The target is the thiamine biosynthesis protein ThiS from Acidobacteriota.

Target sequence: MQHATESTFRIVVNGESREVRAGETIAGLVRTLELDPGRLAIELDRRIVKRTAWAATALSEGARLEIVQFVGGG

Starting antibody Fv, with VH and VL each numbered sequentially: VH: QITLKESGPTLVKPTQTLTLTCTVSGFSLTVVVIHWIRQPPGKALEWLGVIHIHGYTDYNAAFMSRLTITKDNSKNQVVLTMNNMDPVDTATYYCARLNVGIFGFAYWGQGTLVTVSS VL: DIQMTQSPSSLSASVGDRVTITCKASQDINGDLAWYQQKPGKAPKLLIYDASNLHTGVPDRFSGSGYGTDFTFTISSLQPEDIATYFCQQDKPYPWTFGQGTKLEIK

A model of the two together, with the target as the first chain:
């Protein structure tokens, strides 16, 4: 299957601008960033989003994410 | 050990302002959100509002005109302020939190009964 | 606001009985529902989150099911320590809202 050029849009992750593919979700972004989903809290547009909703939460142009990775034992 | 504890006055006169402090331990307010919930005697729980990790708030519209939630991460404190108290506001007030990344209030304070009476 | 309606409002059952409580949302809430146990003078205790997931440390005689508007909570074999009031709660849109509760007694 050929990868075609797809439309992209910009979001902000922890204050840094980033391009993502149309249709990207929070779960897809977490995979792309290679983060451990079990050790994160994520706010989308200032509001917490539960982990089980990340796969169904599509990102839009100008979305603001704050990804907080907690540090500690475990 | 994760704990939450509500503190503040237990008797308030009508029209006065209620201030309650939720003091937390065993976790950081920089990674979890805190909600305020109350329960009038013998009645259902009522959600009051939430302060999100970075300080944004959502309030129940029924209380929004007289409700403020703030926090100080370094003091491990979340503060509820409710103006213009009325006898119908008599309730046990709880602070509560979710587990990281899931919903459902896994942790509650013991609650504090606030009586609003002359 | 989403209204959460529980049925029945109270019930009495014997040790070992299967107990079923239902909760109906006034609008679709997907699976965004929790169940709590509350004993007199105590804060609620989380039993079930996301409609069907058992919270850590909760006995497996407790279960939940449902999606959309109609949800069911079940105790498969009632134990004496299960005397309590049980609440559902939706966590989809703000304000988050609770059912009125079901008082469970052991006869």
């Amino acid at each position: 299957m050929q990868h075609a050029t797809e439309s992209t849009f910009r979001i902000v992750v922890n204050g840094e601008s980033r391009e993502v593919r149309a249709g990207e979700t929070i779960a897809g972004l977490v995979r792309t960033l290679e983060l451990d989903p079990g050790r994160l809290a994520i706010e989308l547009d200032r509001r917490i989003v539960k982990r089980t909703a990340w796969a169904a939460t599509a990102l839009s142009e100008g979305a603001r994410l704050e990804i907080v990775q907690f540090v500690g034992g475990g | 050990q994760i704990t939450l504890k509500e503190s503040g006055p237990t008797l308030v006169k009508p029209t006065q302002t209620l201030t309650l402090t939720c003091t937390v331990s065993g976790f950081s307010l920089t990674v979890v959100v805190i909600h305020w919930i109350r329960q009038p005697p013998g009645k259902a729980l009522e959600w009051l509002g939430v302060i999100h990790i970075h300080g944004y708030t959502d309030y129940n519209a029924a209380f929004m005109s007289r409700l403020t939630i703030t926090k100080d991460n370094s003091k491990n404190q979340v503060v509820l302020t409710m103006n213009n108290m009325d006898p119908v506001d008599t309730a046990t007030y709880y602070c509560a939190r979710l587990n990281v990344g899931i919903f459902g209030f896994a942790y509650w304070g013991q609650g504090t009964l606030v009586t609003v009476s002359s | 606001d989403i209204q959460m309606t529980q049925s029945p409002s109270s019930l009495s059952a014997s040790v070992g009985d299967r107990v079923t409580i239902t909760c109906k949302a006034s609008q679709d809430i997907n699976g965004d529902l929790a169940w709590y146990q509350q004993k007199p003078g105590k804060a609620p205790k989380l039993l079930i989150y996301d409609a069907s997931n058992l919270h850590t440390g909760v006995p497996d005689r407790f279960s939940g099911s449902g999606y959309g508007t109609d949800f069911t909570f079940t105790i498969s074999s009632l134990q004496p320590e299960d005397i309590a009031t049980y609440f559902c709660q939706q966590d989809k849109p703000y304000p988050w809202t609770f059912g009125q509760g079901t008082k469970l007694e052991i006869k």

All structures and binding effects described here come from computation, and none has been measured.

## Variant 1: VH Y56N

With VH Y56N, the modelled interaction becomes much weaker than in the starting design. The CDR-H2 tyrosine lies against target R46 and R47 and hydrogen-bonds to R47. The variant cannot be placed reliably on the target, but asparagine is probably too small to replace the ring's broad contact with these arginines.

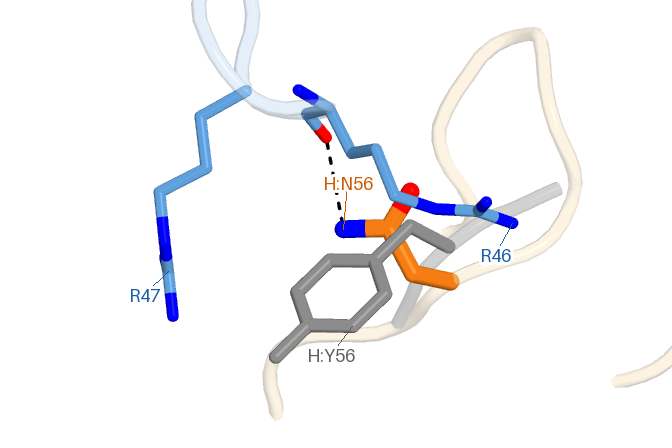
VH Y56N is shown with the old side chain in gray, the new one in orange, and target R46 and R47 in blue. Only one of the repeated predictions is pictured each time, with dashes for its possible hydrogen bonds; the description keeps to bonds found in a majority of the models.

## Variant 2: VH I53R/F103E

VH I53R/F103E greatly weakens the modelled interaction. In CDR-H2, R53 forms a salt bridge to target E43, replacing the backbone hydrogen bond made by I53. In CDR-H3, F103 rests on target I48 and K50, whereas E103 only grazes K50 and R51. VH H54 and V100 also lose backbone hydrogen bonds. Complementary charge seems a poor trade for these losses, although the effects of the two mutations cannot be separated.

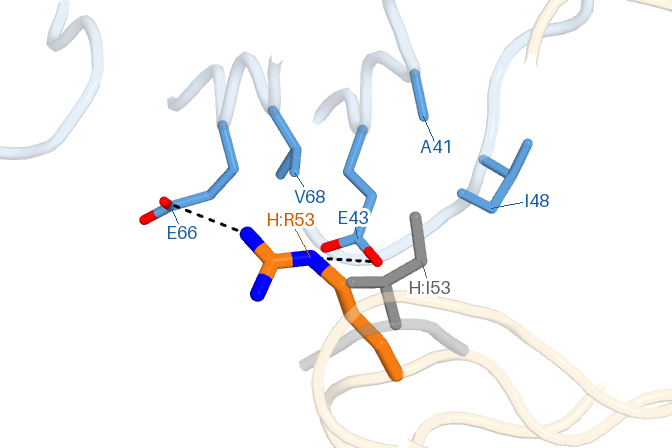
VH I53R is shown with target A41, E43, I48, E66 and V68.

## Variant 3: VH D58A

The mutation VH D58A leaves the modelled interaction far weaker. D58 in CDR-H2 touches target R47 and forms a salt bridge with it. No dependable bound structure emerges for the variant, but alanine has no charge to offer the arginine, which is a likely cause.

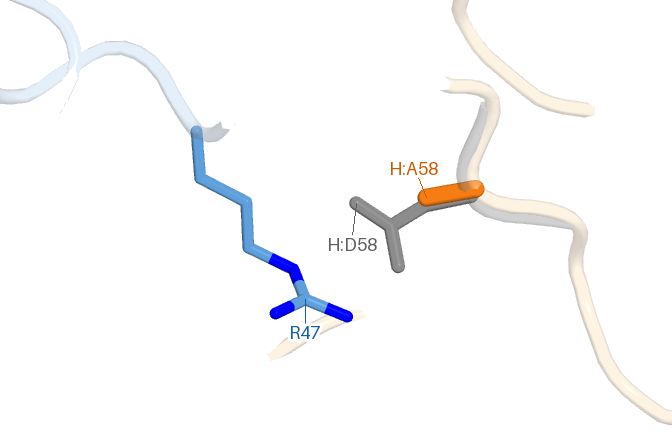
VH D58A is shown beside target R47, with the variant superimposed on the earlier design's pose.

## Variant 4: VH I53N

After VH I53N, the modelled interaction weakens sharply. I53 packs against target E43 and hydrogen-bonds to it through the backbone, while the placement of the variant is uncertain. Asparagine is similar in size and keeps the same backbone groups, so the loss may reflect its polarity or its different branching.

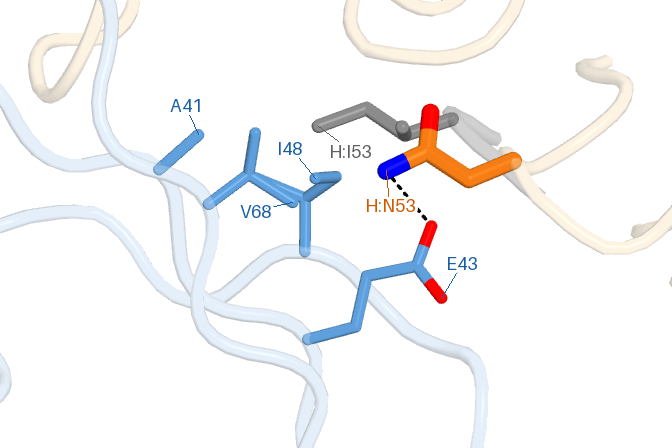
VH I53N appears among target A41, E43, I48 and V68.

## Variant 5: VH V33Y

VH V33Y makes the modelled interaction much weaker. V33 in CDR-H1 forms a hydrophobic contact with target I48. Tyrosine may be too bulky for that space, though the variant yields no trustworthy pose in which to check this.

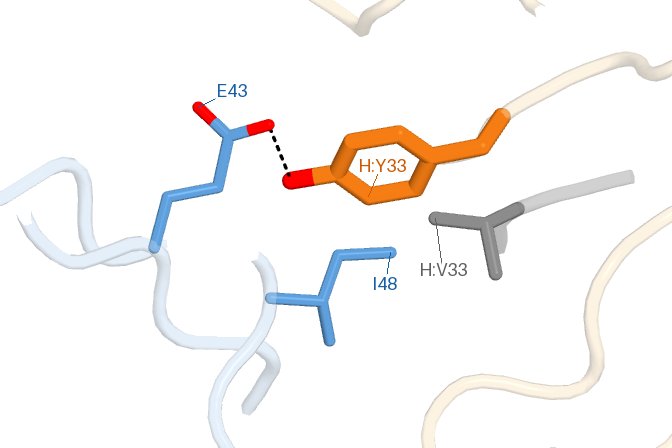
VH V33Y is shown near target E43 and I48.

## Variant 6: VH A106V

With VH A106V, the modelled interaction gets stronger, and this variant replaces the start as the best design so far. Neither alanine nor valine at this CDR-H3 position makes a lasting contact with the target, so the contacts do not explain the gain. An indirect effect on the loop's shape is possible.

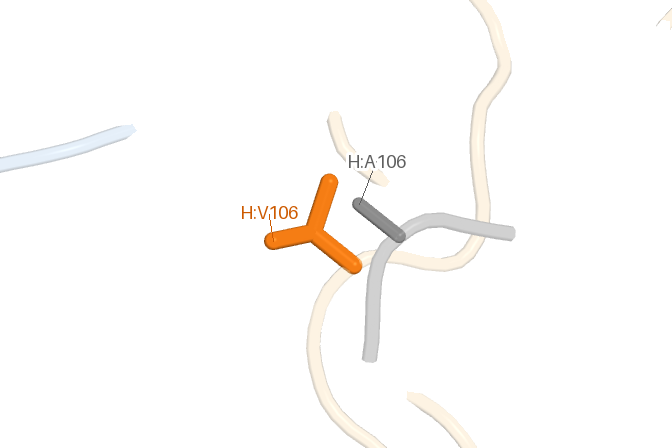
VH A106V is shown with no target residue close enough to draw.

## Variant 7: VH H54Y/F103Y

Adding VH H54Y/F103Y to the A106V design weakens the modelled interaction considerably. H54 in CDR-H2 lies against target E43 and E66 and hydrogen-bonds to E43 through both side chain and backbone. Y54 keeps only the backbone bond and leans on E66 and V68. Meanwhile, VH F103 spans target I48, V49 and K50, but Y103 retains only K50. This variant alone cannot show which change costs more.

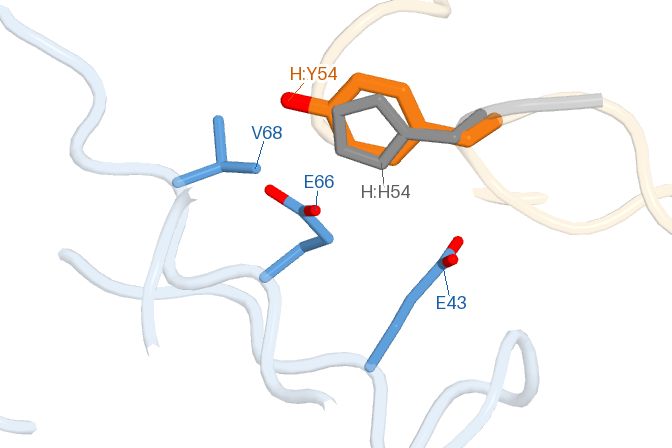
VH H54Y is shown with target E43, E66 and V68.

## Variant 8: VH V32A

VH V32A strengthens the modelled interaction and joins A106V in the best design so far. This CDR-H1 position has no persistent target contact before or after the mutation, leaving the cause unclear. A smaller side chain might let the loop settle differently.

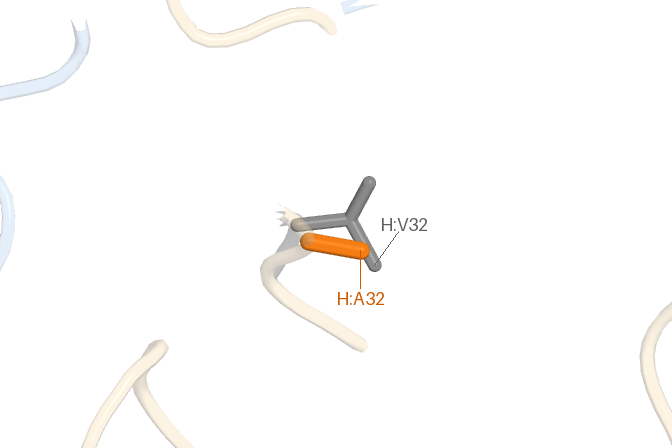
VH V32A is shown without target residues, as none lies nearby.

## Variant 9: VH G101F

The modelled interaction is essentially unchanged by VH G101F, so the mutation is not kept. G101 in CDR-H3 only brushes target K50 and R51, whereas phenylalanine reaches R39, L40 and F70. Added contact need not bring a net gain, perhaps because accommodating a ring in place of flexible glycine has its own cost.

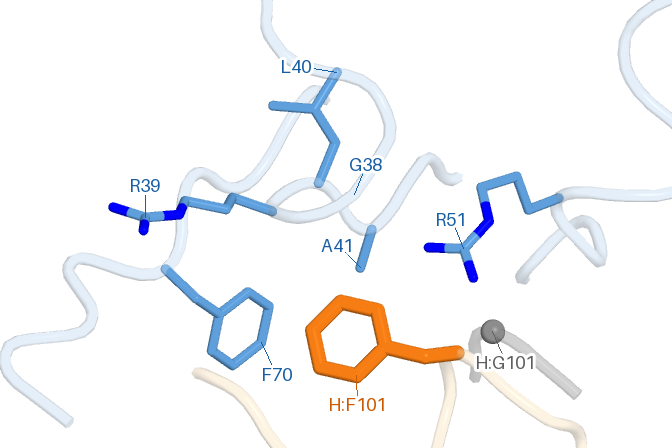
VH G101F appears with target G38, R39, L40, A41, R51 and F70.

## Variant 10: VH H52G/Y56F

VH H52G/Y56F gives a far weaker modelled interaction. H52 in CDR-H2 rests on target R47 and hydrogen-bonds to the I48 backbone, while glycine manages only a marginal contact with E43. F56 stays against target R46 but loses the packing and hydrogen bond to R47. VH I53 and H54 also lose contacts with E43, and a new contact between VL Y94 and R47 evidently does not compensate. Either mutation, or both, could be responsible.

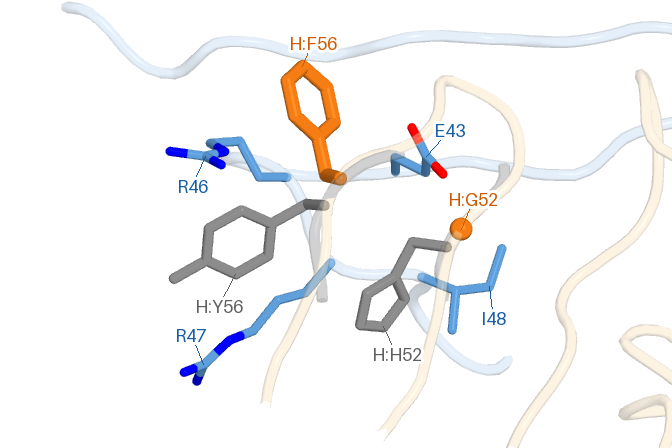
VH H52G/Y56F is shown with target E43, R46, R47 and I48.

## Variant 11: VH I53F

With VH I53F, the modelled interaction gets weaker. Phenylalanine preserves the contacts of I53 with target E43 and V68 and extends to A41 and I48, while VH G101 gains a backbone hydrogen bond to target R51. However, VH V33 loses its hold on I48, suggesting that the larger ring gains surface at a neighbor's expense.

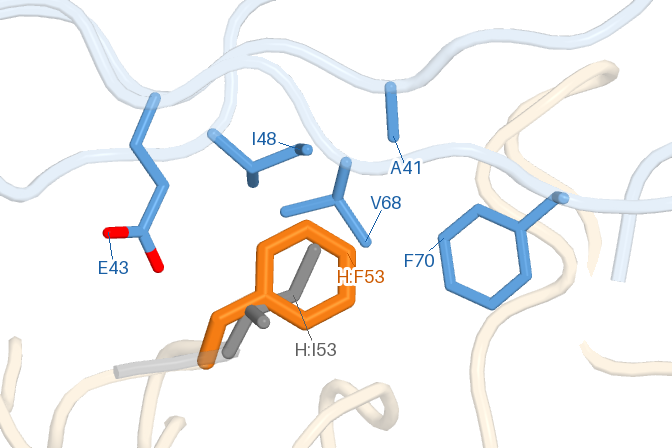
VH I53F is shown among target A41, E43, I48, V68 and F70.

## Variant 12: VH R97N/VL D91Y

The pair VH R97N/VL D91Y severely weakens the modelled interaction. R97 in CDR-H3 hydrogen-bonds to the backbone of target G73, whereas N97 makes no stable contact. D91 in CDR-L3 forms a salt bridge with target K50, whereas Y91 scarcely reaches I48 and K50. The antibody also docks differently, so the loss cannot be assigned to one bond.

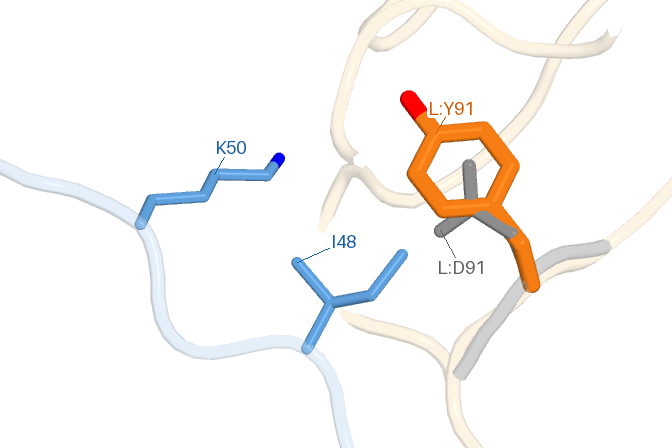
VL D91Y is shown near target I48 and K50, with the old binder superimposed on the new pose.

## Variant 13: VH F103Y

On its own, VH F103Y weakens the modelled interaction. As in variant 7, the ring keeps its contact with target K50 but gives up I48 and V49. Tyrosine differs only by a hydroxyl, whose bulk or polarity probably prevents the ring from lying along this partly hydrophobic stretch.

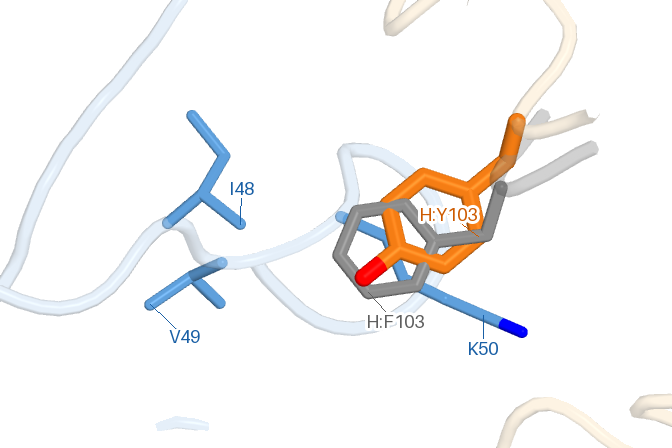
VH F103Y appears beside target I48, V49 and K50.

## Variant 14: VH G101F/G104A

VH G101F/G104A makes the modelled interaction stronger, and both mutations enter the best design so far. In place of glycine's glancing contacts, F101 covers target G38, R39, L40 and F70 and makes a backbone hydrogen bond to R51. VL D32 also gains packing against target K50.

Neither G104 nor A104 in CDR-H3 contacts the target consistently. Since G101F alone is neutral in the same background, G104A helps when F101 is present, possibly by stiffening the loop that carries the ring. Whether it would help alone is untested.

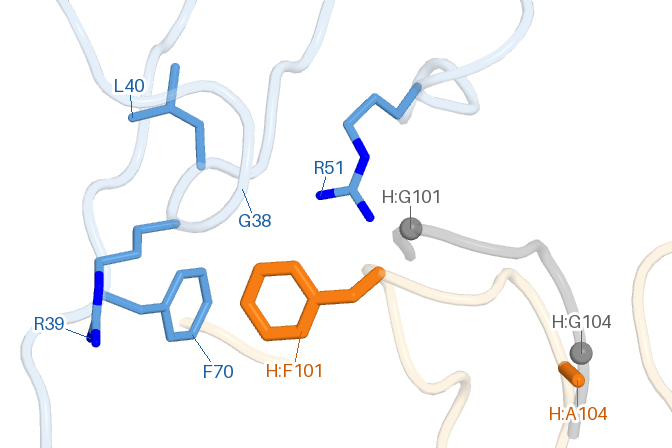
VH G101F/G104A is shown with target G38, R39, L40, R51 and F70.

## Variant 15: VH H52G

Introducing VH H52G into this design greatly weakens the modelled interaction. The contact with target R47 and the hydrogen bond to the I48 backbone give way to a faint touch on E43. VH V31, V33 and I53 also lose their packing against target V68, I48 and E43, respectively. The histidine thus appears to help seat both CDR-H1 and CDR-H2, and its removal is costly even with VH Y56 intact.

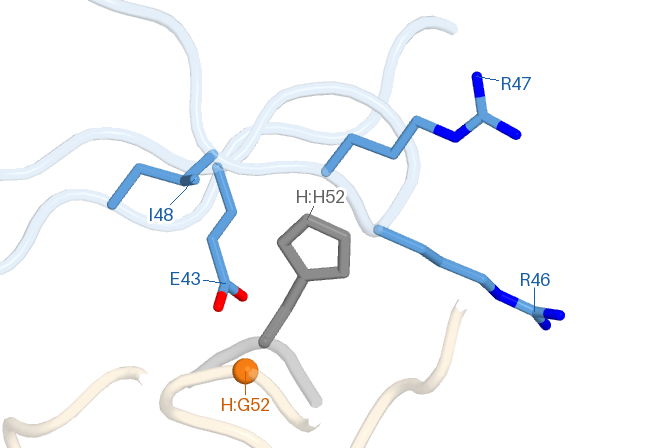
VH H52G is shown near target E43, R46, R47 and I48.

## Variant 16: VH F103A

With VH F103A, the modelled interaction becomes far weaker. Alanine still meets target K50 but no longer reaches I48 or V49. VH F101 engages target R51 more closely but leaves R39, while VH V100 loses its packing on F70 and VL D32 its packing on K50. The F103 ring probably both covers hydrophobic surface and positions the residues around it.

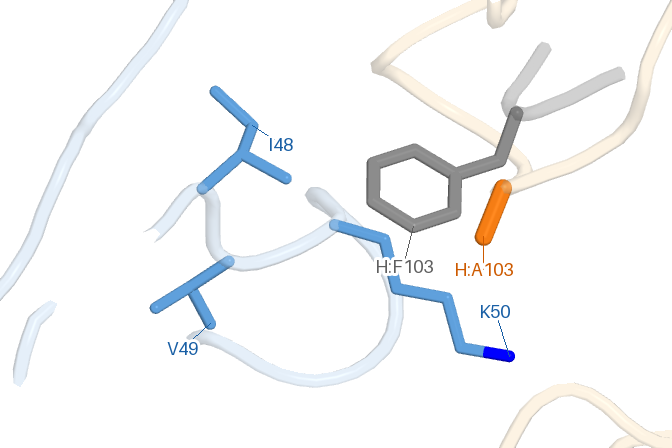
VH F103A is shown with target I48, V49 and K50.

## Variant 17: VH H54Y

VH H54Y leaves the modelled interaction about as strong as before and is not carried forward. Tyrosine keeps the backbone hydrogen bond to target E43 and the contact with E66. It trades histidine's side-chain hydrogen bond and packing with E43 for contact with V68, apparently an even exchange. Together with variant 13, this points to F103Y as the more harmful part of variant 7, although the backgrounds differ.

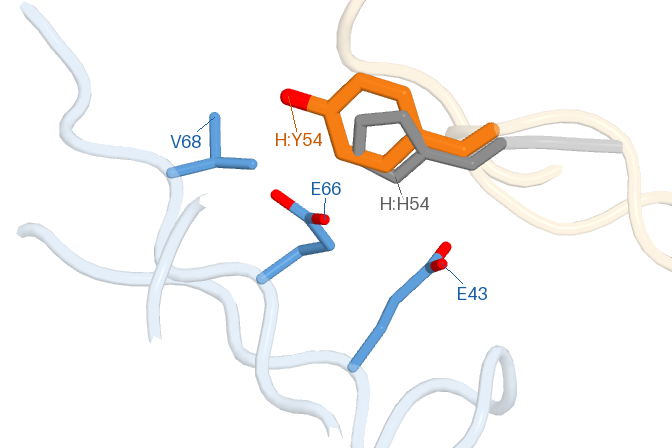
VH H54Y appears beside target E43, E66 and V68.

## The resulting design

The best design overall is variant 14, which carries VH V32A/G101F/G104A/A106V and an unchanged VL. Its modelled interaction is far stronger than that of the start, and its interface is predicted with confidence.

Final sequence: VH: QITLKESGPTLVKPTQTLTLTCTVSGFSLTVAVIHWIRQPPGKALEWLGVIHIHGYTDYNAAFMSRLTITKDNSKNQVVLTMNNMDPVDTATYYCARLNVFIFAFVYWGQGTLVTVSS VL: DIQMTQSPSSLSASVGDRVTITCKASQDINGDLAWYQQKPGKAPKLLIYDASNLHTGVPDRFSGSGYGTDFTFTISSLQPEDIATYFCQQDKPYPWTFGQGTKLEIK

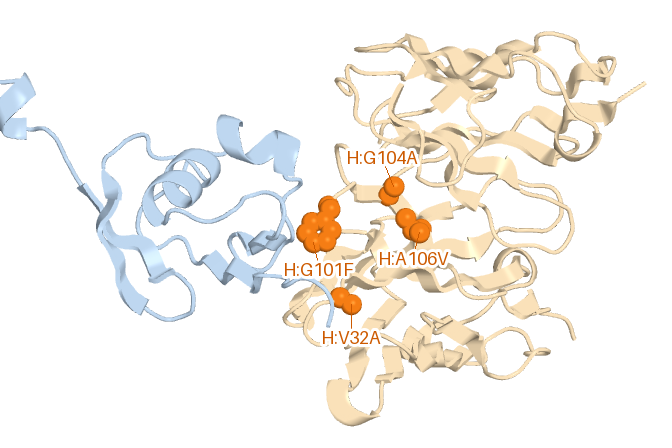
The whole final complex is shown with the target in pale blue, the binder in pale orange, and the side chains that differ from the start as orange spheres.

## What ThiS wants from a binder

The predictions favor well-fitted hydrophobic side chains over target A41, I48, V68 and F70, supplied by VH V31, V33, I53 and V100. They favor phenylalanine at VH 103, along target I48 to K50, and at VH 101, against G38 to L40 and F70, when accompanied by VH A104. Away from direct contact, they prefer alanine at VH 32 and valine at VH 106.

Around this patch, the models pair the target's basic residues with acids and rings. Target R47 is held by VH H52, Y56 and D58, and target K50 by VL D32, D50 and D91. Target E43 accepts hydrogen bonds from the backbone of VH 53 and 54, with either histidine or tyrosine tolerated at 54.

The predictions argue against shrinking VH H52, Y56 or F103, removing the charge of VH D58, placing large aromatic rings at VH 33 or 53, and adding polar groups at VH 53 or 103. In these models, a new contact is seldom worth losing established ones.